# Fitting a nanobody to the strand and helix surface of PxpB

This site on the 5-oxoprolinase subunit PxpB, from Bacillaceae, posed a mixed chemical problem. Small hydrophobic groups on its strands and aromatic rings on a neighbouring helix lay among polar and charged residues, so a binder had to cover the greasy parts without leaving polar groups unsatisfied.

Target sequence: MTVEYTLFPLCEYAVTVRFSDRIDEDVNDIVHQTAARLQAERKEGIEEIVPAFSSLTIYYDPLVIDYIGIGAWLRKNIRRSEQAVRRSARTVVIPVCYGGEFGPDLPDVARFHGMTEDEVIALHSAGRYRVYMIGFSPGFAYLGGLSPRLATPRRSVPRTKVPAGSVGIAGGQTGVYPLATPGGWQLIGRTPLKLFDPHREKPSLLAAGDIVAFQPIGADEFARWSEEHD

Starting nanobody sequence: QVQLQESGGGLVQPGGSLRLSCAASGSIFRFDRMGWYRQTPGNQRELVATIVNTVPIEYADSLKGRFTISRENAENTVYLQMNSLKPEDTAIYYCKYELLRGGRYLEDYWGQGTQVTVSS

Predicted complex (target, then binder):
């Protein structure tokens, strides 16, 4: 079901997203969910995001981002939120071997937050992550719901090859690389599941609206998984 | 080869609670999918709830928070906690075990079922 909204320029430095003229608990929930999404994906130039009962007002610096740019950003991020909410929630469990050769950046993520590696693993694997959309990089799912306590900047120097199945953190997002590619996400683990396989009836394992639950496995389970269950 | 044994069914008054158990034995893998299904006379088996490892995956919409599926990793047993039972919950409850192969669930095993009767 499509979330309907209208963009109203309020002035040269503000735009209002109106979801409904009615006071409605369902619409108010959409407003707050959308506001949280937009705040998590906040780009340079956005100064404030103000929710109301059935609308959002975004204040921005017009010297950094213009109305066309803010409109494109809003439509992109509202569409992502819409896709994540619309289907009956199907939960997909993704086994993850955390740390070591599977998650070489886990120690750095832990240190960045003043946590142990086990605390990072516990917090990350306790999360429930909604798939906002599947990107043009085949099978790459954009996930929301990462705890702010785990938000970690991208690597300053990207890796030239990130193994397929790598689980990472970048800014306020977590996700899984479906294929071996270059990338700058902080790698905390790896799954033996194939998130993308062009020979399957449905090549992408994940779809918009799915809920991802990461579950820790050991290295021996990872190895057996690749041989026995794939 | 997987074998399933259900237990915990019986007679209960409306509004009461029961806890069903399904003990799995054989070649068990915690990322295989287990679940509960139920069947009333003259009808097809219907989904109640499914679980992978310790993560509940799906509940039938009609149950709306009255039933909770859970799994203890140390024992290959899945539980169904059924609260606020109604006469329409009267059915044979079956445990199902589905093998994970290549990201898909391709083979299944069923238990013999346990009767739940909700009446005064």

All structures and effects came from computational assessment of the interface, not from experiment. Numbering runs sequentially along each chain rather than by an antibody scheme.

The nanobody's first binding loop, CDR1, spanned strands and helix, while CDR2 lay on the strands and CDR3 met the helix. Each candidate was built from and compared with the reference, the best design up to that point.

## 1. Phe31Leu/Thr54Ser

Per the model, Phe31Leu/Thr54Ser probably lowered affinity sharply. In the reference, Phe31 of CDR1 nestled among target Val93, Pro95, Gln215, Ile217 and Trp225, and Thr54 of CDR2 hydrogen-bonded to target Gln215. Leucine may have underfilled the ring's space, but the candidate could not be placed reliably. The starting design remained the reference.

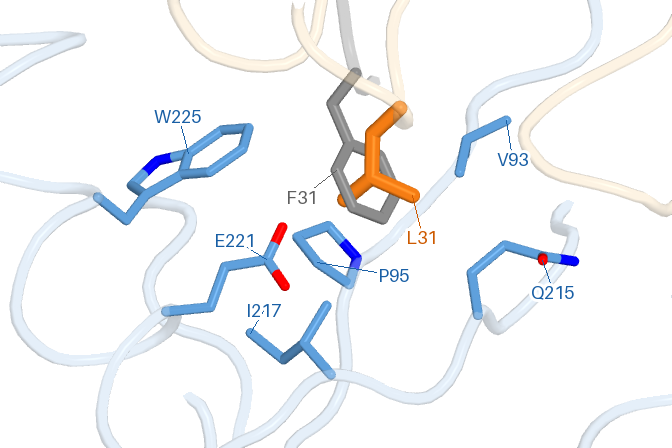
Phe31Leu, with the old side chain gray and the new one orange, among target residues in blue, including Val93, Pro95, Ile217 and Trp225. Here and below, any dashes link polar atoms that lie close in one sampled model; the text goes by what most predictions agree on, which may be fewer bonds.

## 2. Phe29Val/Phe31Gly

Under Phe29Val/Phe31Gly, predicted binding was far worse. Phe29 of CDR1 had rested against Trp225 and His229 on the target helix. Shrinking it while deleting the Phe31 side chain removed much of the loop's nonpolar surface, which plausibly explained why no dependable complex emerged.

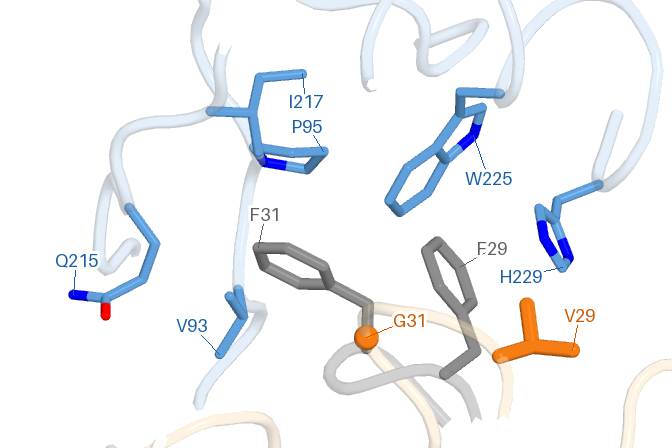
Phe29Val/Phe31Gly overlaid on the reference pose, with target Val93, Pro95, Trp225 and His229.

## 3. Ile57Phe/Arg101Val

When Ile57Phe/Arg101Val was applied, computed binding fell steeply. Ile57 of CDR2 had touched target Thr91, and Arg101 of CDR3 had hydrogen-bonded to target His229. A valine side chain cannot make that bond, and phenylalanine may have crowded the strand, though the new arrangement was too uncertain to tell.

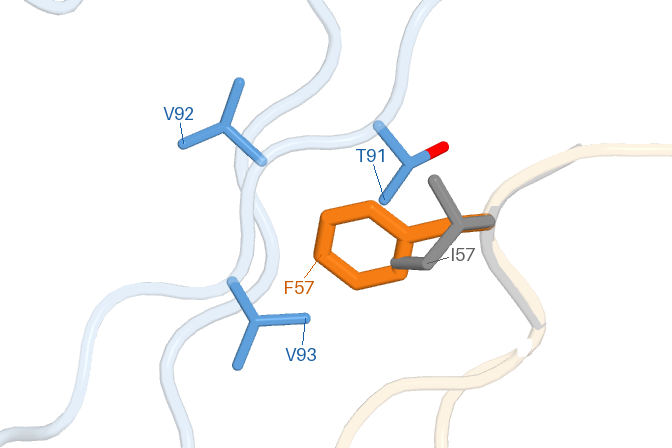
Ile57Phe overlaid on the reference pose, beside target Thr91, Val92 and Val93.

## 4. Phe29Tyr/Val52Phe

The model indicated that Phe29Tyr/Val52Phe probably cost much of the affinity. One replacement added a hydroxyl to the ring facing the helix. The other put a bulky ring in CDR2, where Val52 had met target Val93. Crowding there was a possible cause, but no trustworthy structure separated the effects.

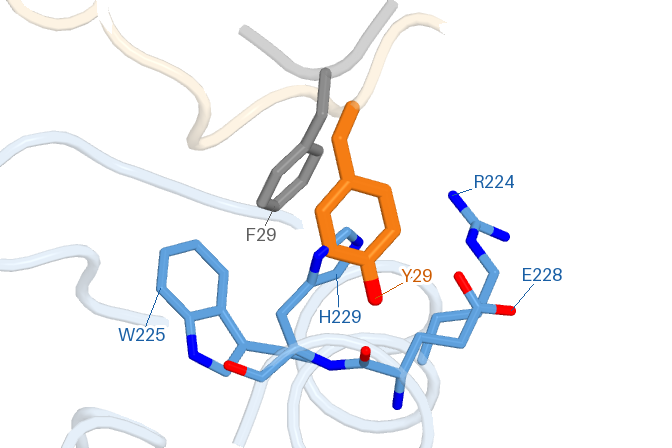
Phe29Tyr overlaid on the reference pose, near target Arg224, Trp225, Glu228 and His229.

## 5. Leu100Phe/Asp108Ala

Under Leu100Phe/Asp108Ala, predicted binding was better. Leu100 of CDR3 had leaned on target Trp225, and Phe100 kept that contact while also reaching target Leu193. The broader ring probably covered more hydrophobic surface. Binder position 108 had no persistent contact before or after, although an indirect contribution remained possible. Both replacements entered the reference.

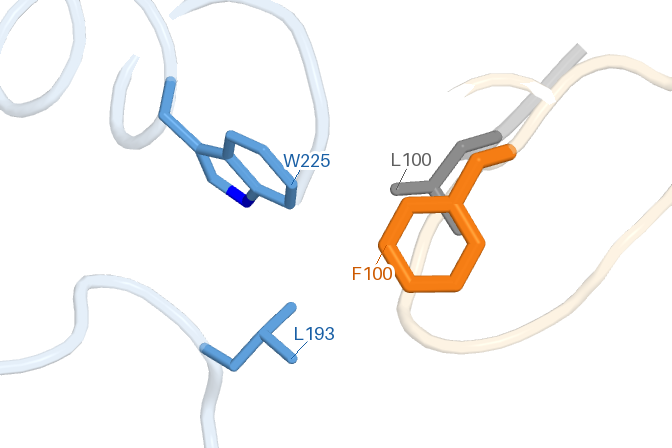
Leu100Phe beside target Leu193 and Trp225.

## 6. Phe29Ser/Val52Thr

With Phe29Ser/Val52Thr applied, modelled binding dropped heavily, and no reliable placement was found. Serine removed the ring that had met target Trp225 and His229, while threonine brought a hydroxyl toward nonpolar target Val93. Either could have weakened the packing.

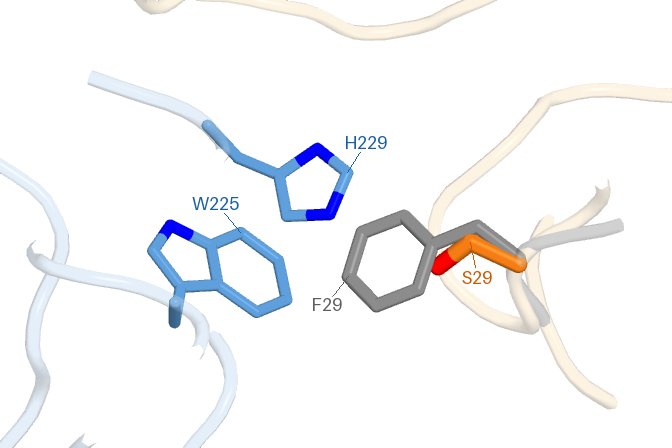
Phe29Ser overlaid on the reference pose, with target Trp225 and His229.

## 7. Val55Gln/Phe100Val

Per the model, Val55Gln/Phe100Val probably reduced affinity greatly. Val55 of CDR2 had sat against target Val93, Ala213 and Gln215, a patch that a long polar side chain may have suited poorly. Valine at binder position 100 was perhaps too short to span target Leu193 and Trp225. The new contacts could not be established.

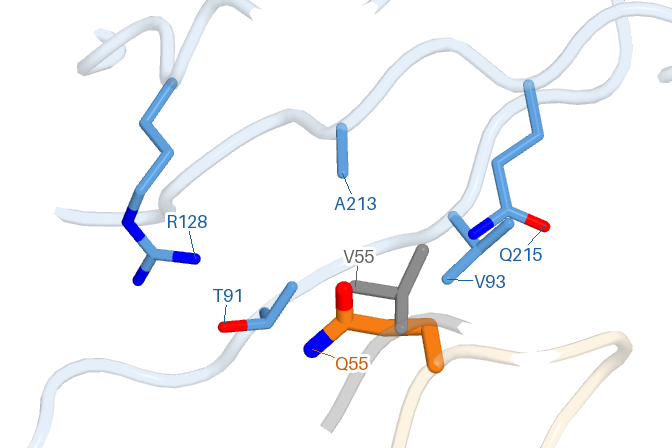
Val55Gln with target Thr91, Val93, Arg128, Ala213 and Gln215.

## 8. Arg30His/Phe100Ser

Under Arg30His/Phe100Ser, expected binding was much worse, with no convincing bound arrangement. Arg30 of CDR1 had formed a salt bridge with target Glu221 and a hydrogen bond to the backbone of target Pro216. Histidine, shorter and mostly neutral, was unlikely to preserve these, and serine gave up the aromatic packing in CDR3.

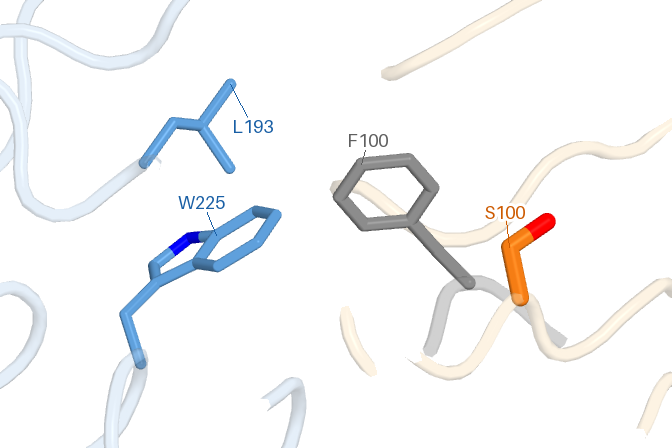
Phe100Ser beside target Leu193 and Trp225.

## 9. Phe29Tyr/Phe100Tyr

When Phe29Tyr/Phe100Tyr was applied, predicted binding stayed about flat. Tyr29 retained the helix packing and added hydrogen bonds to target Glu221 and His229. Tyr100 kept target Trp225 and bonded to the backbone of target Val93, but lost Leu193.

The nanobody also shifted. Its Val52 and Pro56 backbones gained hydrogen bonds to target Gln215 and Arg128, respectively, and its Arg104 approached the similarly charged target Arg200. Meanwhile, binder Arg30 lost its bond to target Pro216, Phe31 left target Trp225, and Asn53 released target Gln215. Gains and losses apparently cancelled, and the reference was unchanged.

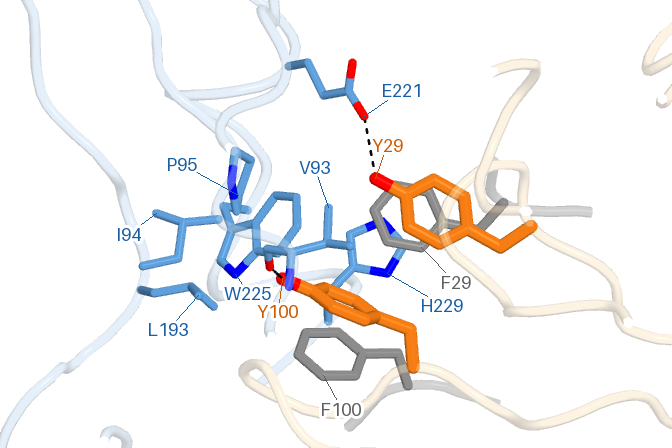
Phe29Tyr/Phe100Tyr with target residues including Val93, Leu193, Glu221, Trp225 and His229.

## 10. Val52Trp/Ile57Gln

According to the model, Val52Trp/Ile57Gln probably weakened affinity severely. The original aliphatic side chains had lain against target Val93 and Thr91, respectively. Tryptophan may have been too large and glutamine too polar for that fit, although the candidate's placement was unresolved.

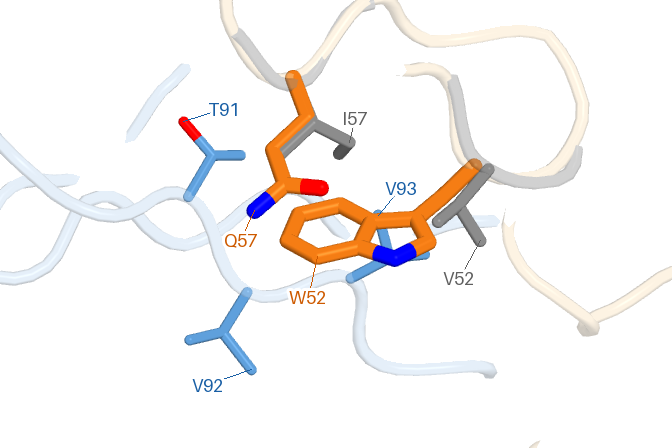
Val52Trp/Ile57Gln overlaid on the reference pose, along target Thr91, Val92 and Val93.

## 11. Phe29Tyr/Thr54Pro

Under Phe29Tyr/Thr54Pro, computed binding was far poorer, and the bound geometry was uncertain. Tyr29 had been tolerated in candidate 9, albeit with a different partner, so suspicion fell on proline. It could have removed Thr54's hydrogen bond to target Gln215 and distorted CDR2.

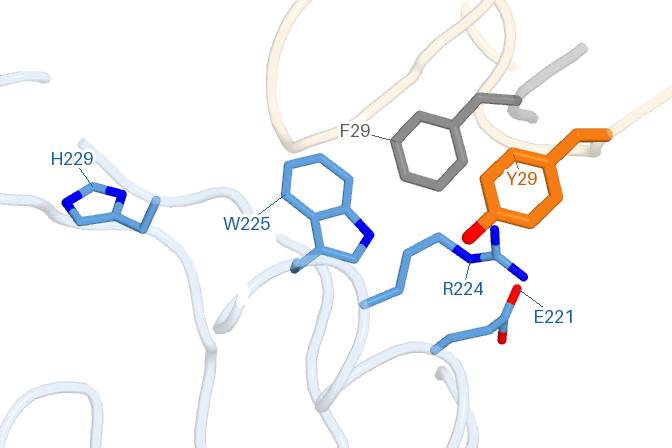
Phe29Tyr near target Glu221, Arg224, Trp225 and His229.

## 12. Arg30Ser/Phe31Leu

With Arg30Ser/Phe31Leu applied, predicted binding went far down, leaving no credible complex. Serine could not keep the salt bridge to target Glu221, and leucine offered less surface between target Val93 and Trp225. This echoed candidates 1 and 8, though neither replacement was tested alone.

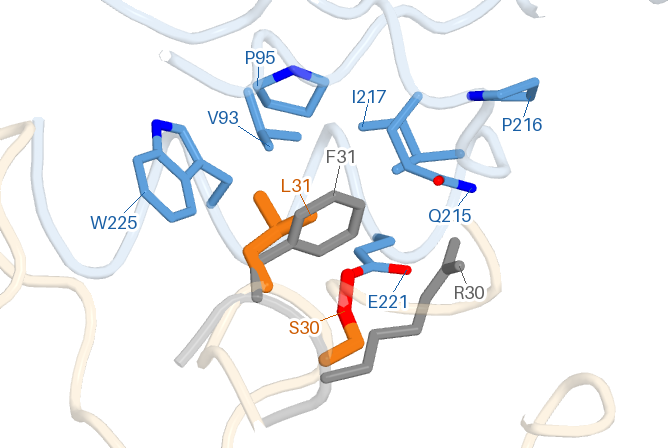
Arg30Ser/Phe31Leu with target residues including Val93, Pro216, Glu221 and Trp225.

## 13. Pro56Val/Leu106Thr

Per the model, Pro56Val/Leu106Thr probably boosted affinity. Pro56 of CDR2 had made no lasting contact, whereas Val56 settled against target Val93, Ala213 and Gln215. The nanobody shifted: its Val55 left target Val93 and Ala213, Thr54 lost its bond to target Gln215, and Glu58 gained one to target Thr91. Removing proline may have let the loop seat itself more favorably.

In CDR3, position 106 stayed without a steady partner, and Arg104 came near target Arg90 and Arg200, a possible repulsion. Both replacements were carried forward.

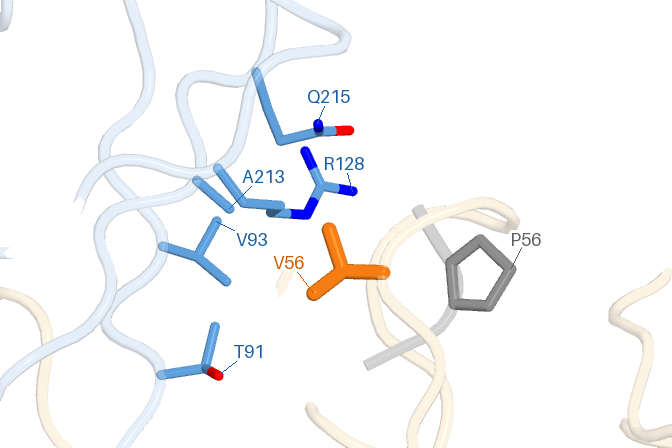
Pro56Val with target Thr91, Val93, Arg128, Ala213 and Gln215.

## 14. Glu58Asp/Leu99Arg

Under Glu58Asp/Leu99Arg, modelled binding was better. Asp58 of CDR2 kept the hydrogen bond to target Thr91 with a shorter side chain, and position 99 of CDR3 had no regular contact as either residue. The contacts did not explain the gain. This candidate became the reference.

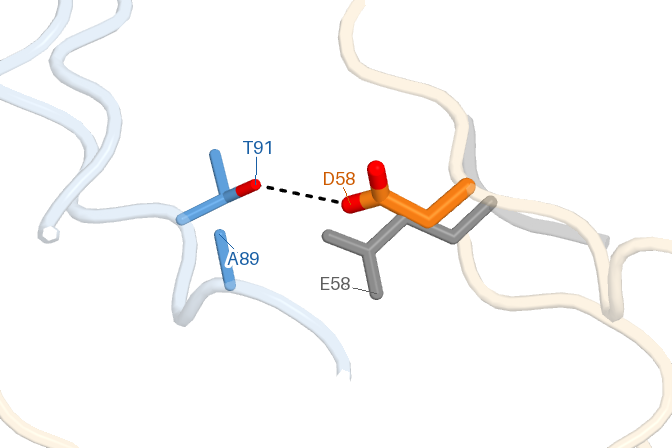
Glu58Asp beside target Ala89 and Thr91.

## The final design and what the site favored

Candidate 14 was the best overall, with predicted binding far better than the start. It carried Pro56Val/Glu58Asp/Leu99Arg/Leu100Phe/Leu106Thr/Asp108Ala.

Final nanobody sequence: QVQLQESGGGLVQPGGSLRLSCAASGSIFRFDRMGWYRQTPGNQRELVATIVNTVVIDYADSLKGRFTISRENAENTVYLQMNSLKPEDTAIYYCKYERFRGGRYTEAYWGQGTQVTVSS

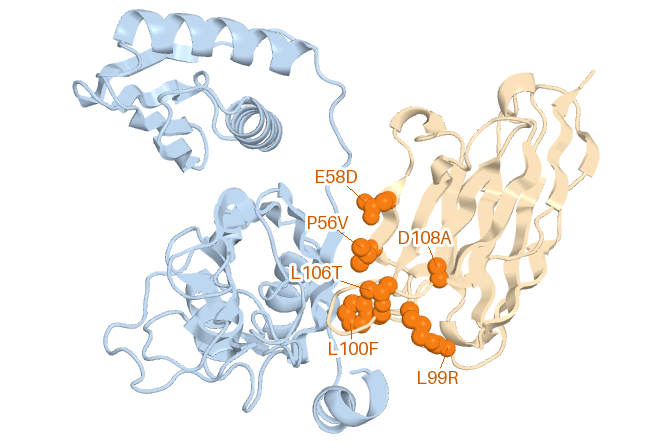
The final complex, with the target pale blue, the binder pale orange and side chains that differ from the start as orange spheres.

Because replacements came in pairs, preferences at single positions remained inferences. The predictions favored aromatic rings at binder positions 29, 31 and 100, gathered around target Trp225, and compact valines at 52 and 56 against target Val93. Around this core, they favored matched polar partners: binder Arg30 with target Glu221, Asn53 with target Gln215, and Asp58 with target Thr91. Binder Arg104 ended up bonded to the backbones of target Lys202 and Ser204, though still near positive charges.

The predictions argued against candidates that shrank the aromatic rings, removed Arg30, put bulk or polarity at binder position 52, or placed proline at 54. Extra hydrogen bonds brought no expected advantage when existing contacts were lost in exchange.